# Designing a minibinder for ribonuclease VapC

The target is the bacterial ribonuclease VapC.

Target sequence: MTLVVDASVAIKWFVPEPRSDAAEDVLAATDDLLAPDLLLVEAANTLWKKVRRHELTVAEASEVLDALRMTRLEMRPTGPLLDRALELAAALDHPVYDCVYLALADASRARLVTDDGSFTRRVRRVPRRRGLPQIVTSSDFTR

Starting binder sequence: MEFQERADELLERFRRYYLRTKERLRDDPEAFAVFAARYDRQRAAMKRGFAVRQRVEERRRRARRSGRGRRRRR

Folding the sequences together gives this model.
Amino acid sequence: MTLVVDASVAIKWFVPEPRSDAAEDVLAATDDLLAPDLLLVEAANTLWKKVRRHELTVAEASEVLDALRMTRLEMRPTGPLLDRALELAAALDHPVYDCVYLALADASRARLVTDDGSFTRRVRRVPRRRGLPQIVTSSDFTR
Amino acid sequence: MEFQERADELLERFRRYYLRTKERLRDDPEAFAVFAARYDRQRAAMKRGFAVRQRVEERRRRARRSGRGRRRRR
Repeated sequence: MTLVVDASVAIKWFVPEPRSDAAEDVLAATDDLLAPDLLLVEAANTLWKKVRRHELTVAEASEVLDALRMTRLEMRPTGPLLDRALELAAALDHPVYDCVYLALADASRARLVTDDGSFTRRVRRVPRRRGLPQIVTSSDFTR
Repeated sequence: MEFQERADELLERFRRYYLRTKERLRDDPEAFAVFAARYDRQRAAMKRGFAVRQRVEERRRRARRSGRGRRRRR
């Protein structure tokens, strides 16, 4: 089985956040783990905000970004996903950034693991016969 | 539970992933060699990232004990 993981889950592996233990179970899963390389941009921005709030030093943020780049999470180029992501964004009336992850899950026949509840609810409202990937939160994954 | 114990558990689960992959690829040593080299880099990177998380958790713990989280206004 294959999982696509977004930044909301992956950052919790290396920075303490609420529900980090659920995110850790995703890291420990036997599934292959994928993400679009867009994840790294999102993570870098999140880490920069933590540096501004004095939660991390710049050196620490850089170490986390390196860990994300090199952990068992396999990166895929975002560019080839954009046509499908745009179609999904229009169909779901939802920002393209999240739909890149959904497009990768679609292309990989994978489940998407995200801790974004509003996106999860939006995708789950689409009838299953439309063939969209299954979407779960990290907490649903561990239950 | 202290995060160090959890980090050790995560690294052990990652080691079990290595062992399962070694068995799966026992008849394909070239594929295993590629995997093993990547695994070593990934394990090292995970350890470094976990070390950051430990430092941040310890810093937060000290700040809560000393009350240094108060705002600077007025």

Every structure and outcome here comes from computational prediction, not from lab measurement.

## Along the binder's two helices

Does G49A hurt or help binding to the target? It is predicted to hurt, so the starting design remains the running best. In the binder's second helix, G49 only grazes the target's F14 and A67. Alanine rests against that F14, but the binder's neighboring F50 loses its own contact there. Even a methyl group may be enough to shift how the helix sits.

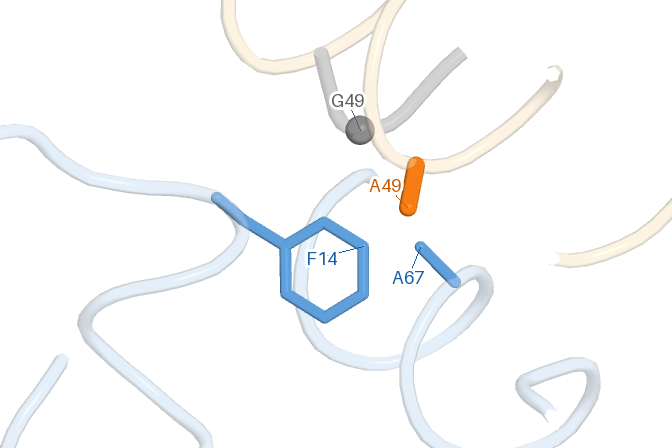
G49A beside the target's F14 and A67, with the old side chain in gray, the new one in orange and target residues in blue. Throughout, dashed lines are the polar contacts of just the one model drawn; the text counts only contacts that most of the models share.

Is the design with V56L a better binder, a worse one, or equivalent? Better, by prediction, and it becomes the running best. Farther along the second helix, valine touches only the target's P16, while leucine also reaches the target's V15 and L56. The longer side chain probably covers more of this hydrophobic patch.

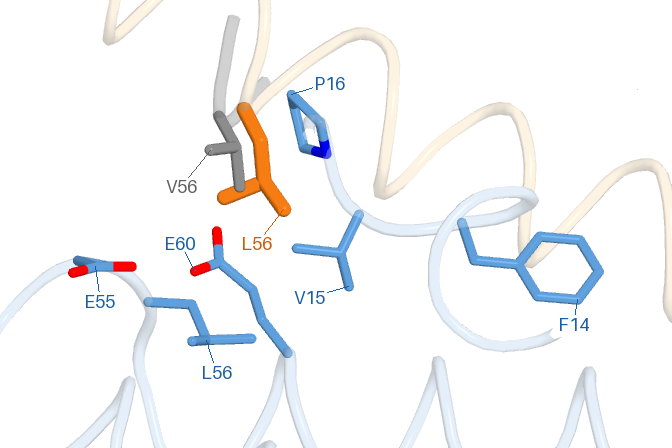
V56L with target residues including V15, P16 and L56.

Does L10K improve or worsen binding? It greatly worsens predicted binding and is dropped. In the first helix, L10 lies against the target's E24. Lysine might seem a natural partner for glutamate, yet the variant has no reliable bound structure. The site, close to the target's L27 and A28, probably needs a nonpolar surface more than a charge.

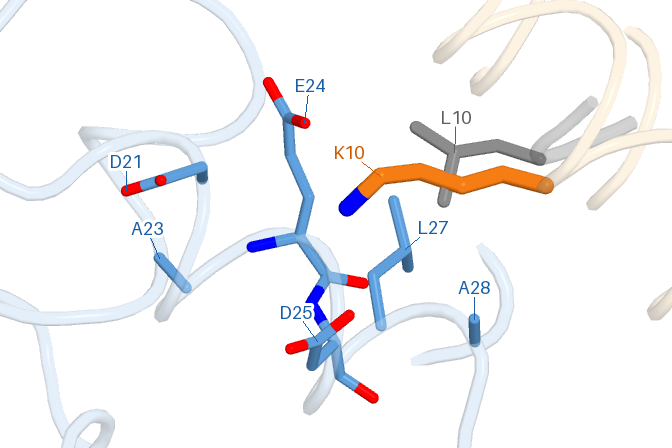
L10K overlaid on the running best's pose, near the target's E24, L27 and A28.

Will R41E hurt or help? It is predicted to help, and the running best now carries it. Both arginine and glutamate at this second-helix position lean on the target's M70. The gains come nearby: the binder's Q42 hydrogen-bonds to the backbone of M70, and its R48 forms a salt bridge with the target's D66. Reversing the charge may let this arginine-rich helix settle more comfortably.

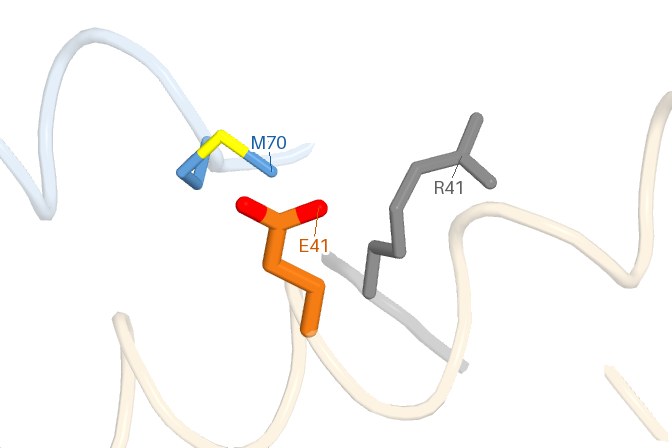
R41E next to the target's M70.

## The second helix against the target's F14, P16 and E60

Does V52P make a better, worse or equivalent binder? A far worse one, the prediction says, and it is discarded. The binder's V52 nestles against the target's E60, E63 and V64, whereas the proline variant finds no dependable placement. Proline lacks the backbone NH that a helix needs, so it probably distorts the binding surface.

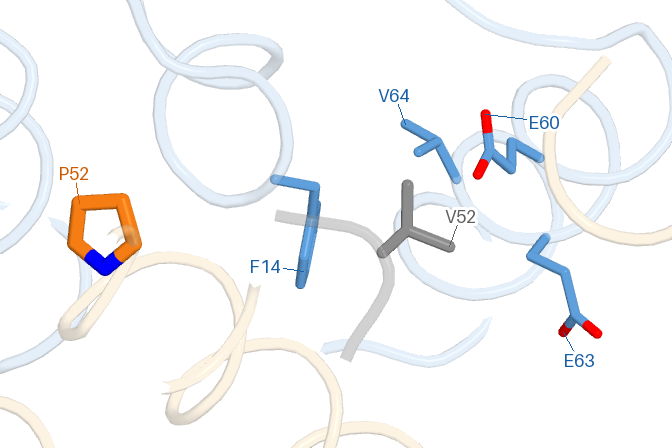
V52P overlaid on the running best's pose, near the target's E60, E63 and V64.

Do R55K and L56A together improve or worsen binding? They worsen predicted binding, and neither is kept. The binder's R55 forms a salt bridge with the target's E60, which lysine hardly reaches. Alanine at 56 keeps the target's P16 but gives up its V15 and L56. Either loss could matter, and this design cannot separate them.

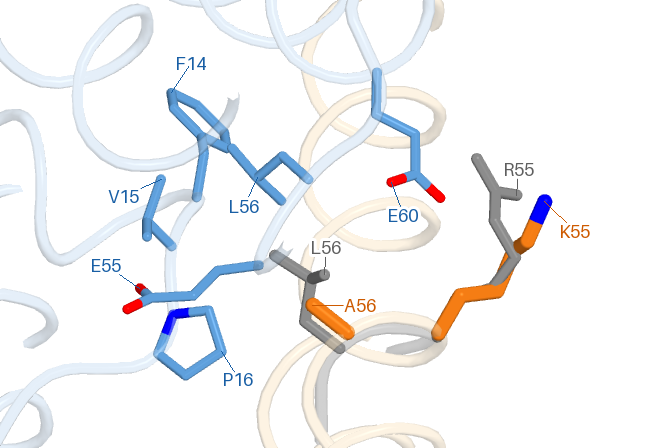
R55K and L56A with target residues including V15, P16, L56 and E60.

Does E57Y hurt or help? It is expected to hurt, so glutamate stays. The binder's E57 rests on the target's P16, and tyrosine, despite its size, only brushes it. The binder's R53 also loses a hydrogen bond to the backbone of the target's W13. New contacts along the first helix apparently do not compensate.

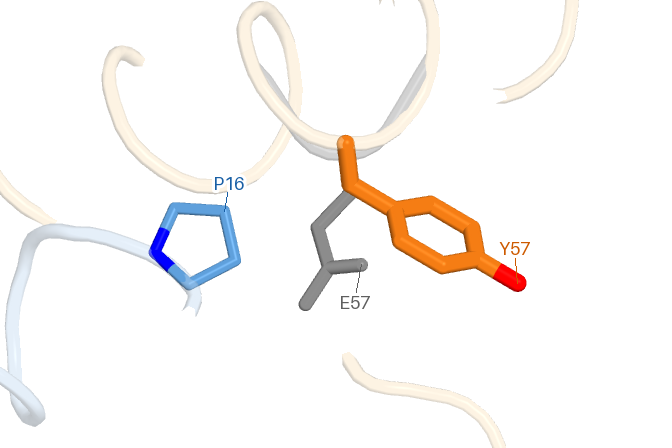
E57Y beside the target's P16.

Is the design with R53F better, worse or equivalent? Equivalent in predicted binding, leaving the running best unchanged. The binder's R53 hydrogen-bonds to the backbone of the target's K12 and W13, touches its F14 and pairs with its E24. Phenylalanine gives up the polar bonds but spreads across the target's W13, F14, V15, P16 and S20. Broad packing seems to make up the difference.

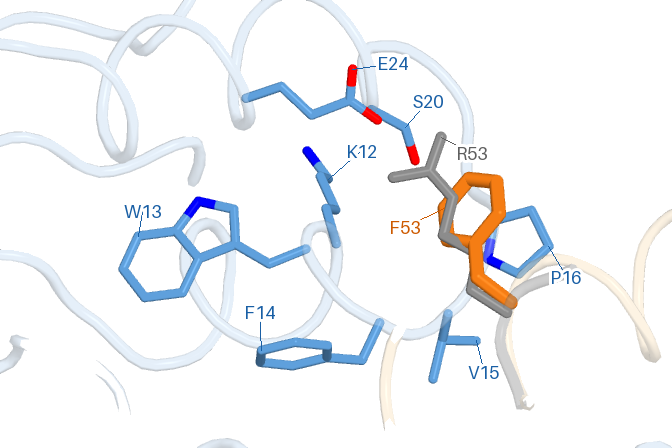
R53F among the target's K12, W13, F14, V15, P16, S20 and E24.

Does F50L improve or worsen binding? It sharply worsens predicted binding and is set aside. Both side chains touch the target's F14, so that contact alone does not explain the drop. Elsewhere, the binder's Q42 loses its hydrogen bond to the target's M70, and its M46 leaves the target's T71. The larger, flat ring may help seat the whole helix.

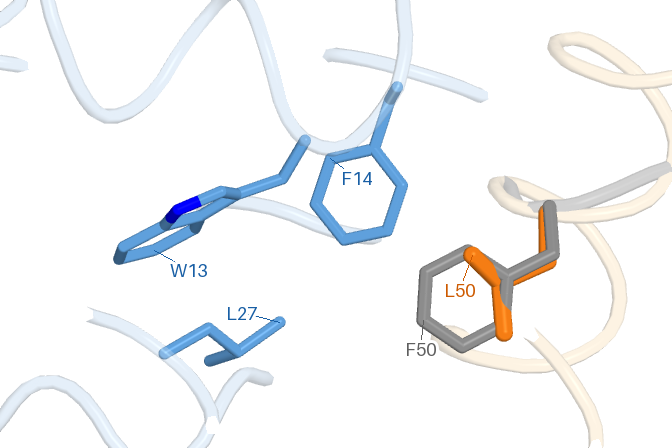
F50L near the target's W13, F14 and L27.

Will R53S hurt or help? It is predicted to hurt badly, and arginine stays. With serine, the binder has no trustworthy position on the target. Serine is probably too short either to make arginine's bonds with the target's K12, W13 and E24 or to cover the surface as phenylalanine does. Size appears to matter more than charge here.

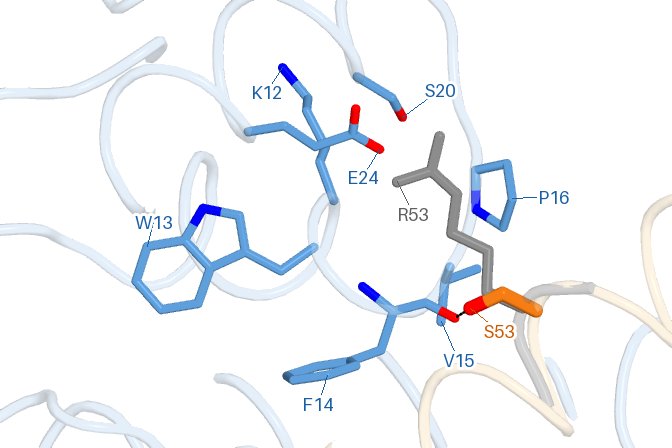
R53S overlaid on the running best's pose, near the target's K12, W13, F14 and E24.

## The first helix and the start of the second

Do R13A and T21V give a better, worse or equivalent binder? The prediction is a better one, and both join the running best. In the first helix, alanine keeps arginine's contact with the target's A28, while position 21 makes no lasting contact before or after. Other binder residues gain partners: R6 forms a salt bridge with the target's D25, Y17 hydrogen-bonds to its E74, and R20 touches its T30. The helix may sit more snugly, but neither substitution can be credited alone.

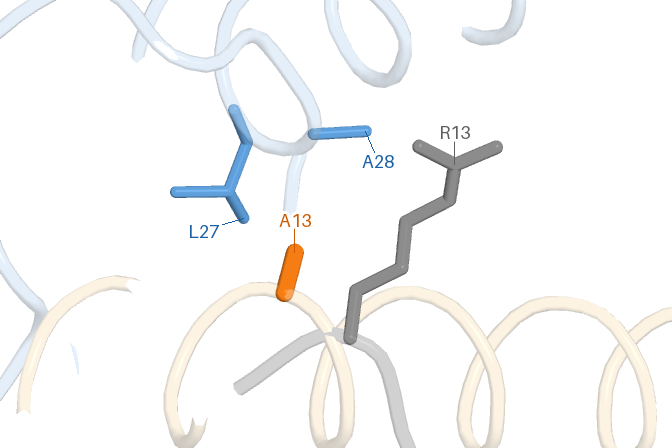
R13A beside the target's L27 and A28.

Do F32L and A36K improve or worsen binding? Neither; the pair looks neutral in the prediction and is not carried forward. Both positions lie early in the second helix, without persistent target contacts in either design. The binder's Y17 loses its hydrogen bond to the target's E74, which suggests that bond is dispensable.

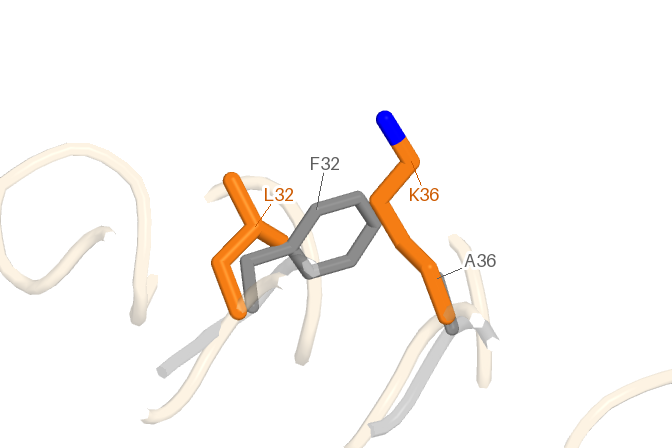
F32L and A36K, with no target residue close enough to show.

## Around the binding face

Does V52Y hurt or help? It is predicted to hurt, so valine stays. Of valine's partners on the target, E60, E63 and V64, tyrosine keeps only E63. The ring is probably too bulky for this spot. Together with the proline result, this suggests a need for a compact residue that leaves the helix intact.

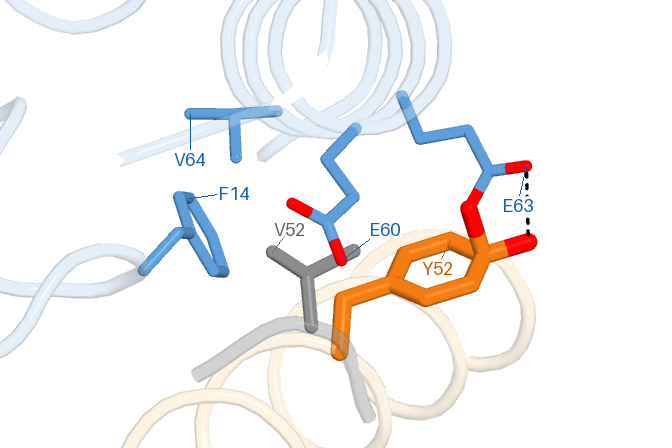
V52Y near the target's E60, E63 and V64.

Is the design with R60E better, worse or equivalent? Equivalent, as modelled, and it is not adopted. Late in the second helix, R60 touches the target's P16 and hydrogen-bonds to its backbone. Glutamate holds no stable contact, so those interactions seem to contribute little.

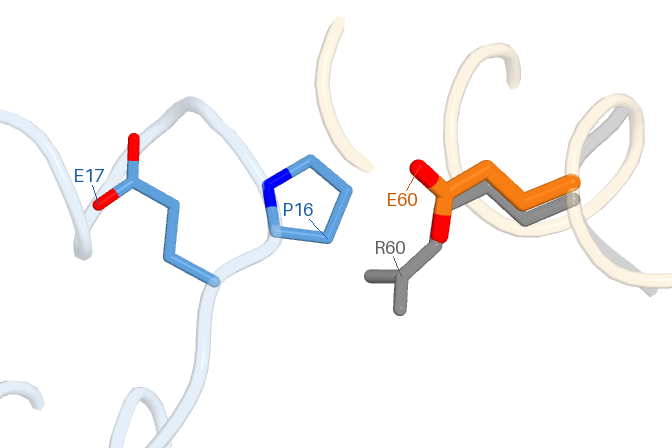
R60E near the target's P16 and E17.

Does Q4A improve or worsen binding? Neither; predicted binding is about the same, and the running best stands. Near the start of the first helix, neither glutamine nor alanine engages the target consistently, which probably explains the tolerance.

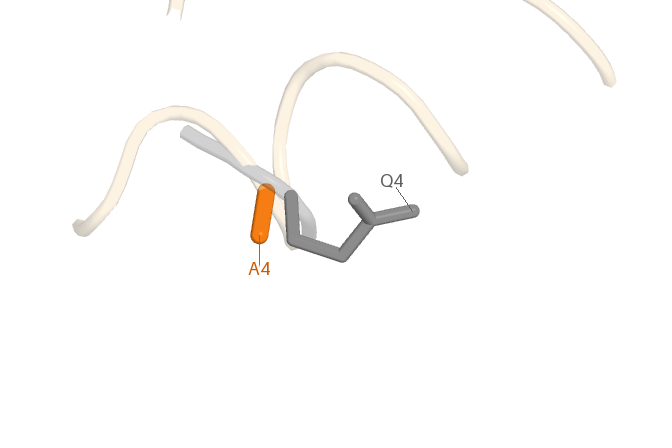
Q4A, with no target residue close enough to show.

Will Q42K hurt or help? Neither, according to the prediction, and glutamine stays. The binder's Q42 both touches the target's M70 and hydrogen-bonds to its backbone. Lysine keeps only the packing, which appears to be enough.

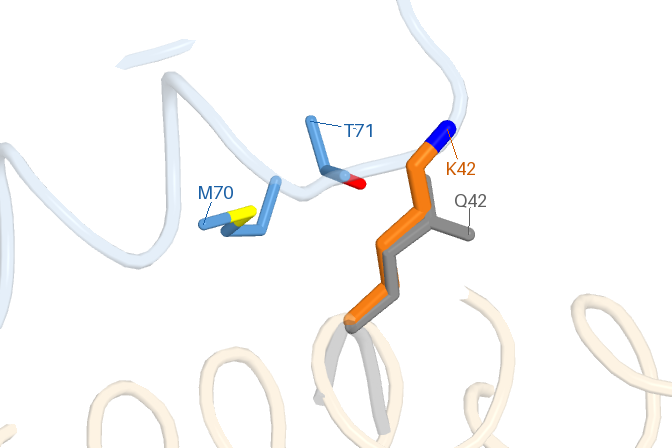
Q42K beside the target's M70 and T71.

## The whole interface

The best design overall carries R13A, T21V, R41E and V56L, and it is predicted to bind far better than the starting design.

Final binder sequence: MEFQERADELLEAFRRYYLRVKERLRDDPEAFAVFAARYDEQRAAMKRGFAVRQRLEERRRRARRSGRGRRRRR

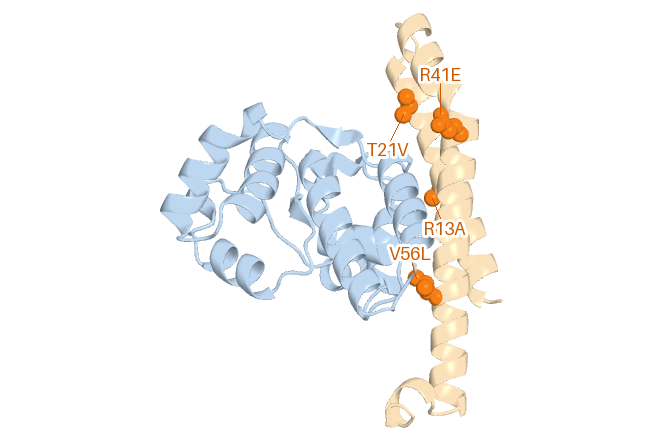
The final complex, with the target in pale blue, the binder in pale orange and side chains that differ from the start as orange spheres.

The predictions favor a second helix that fits closely against the target's F14, V15 and P16. That means an aromatic ring at binder position 50, a large side chain such as arginine or phenylalanine at 53, and leucine at 56. Glycine suits 49, compact valine suits 52, and glutamate is preferred at 41 and 57. Arginine at 55 pairs with the target's E60, though its contribution is not isolated.

On the first helix, the predictions favor leucine at 10, against the target's E24, L27 and A28, and alanine at 13 combined with valine at 21. Binder positions 4, 32, 36, 42 and 60 tolerate the substitutions tried.

The changes to avoid are lysine at 10, proline at 52, and smaller side chains such as leucine at 50 or serine at 53. Added bulk at 49, 52 or 57 also lowers predicted binding, though less severely.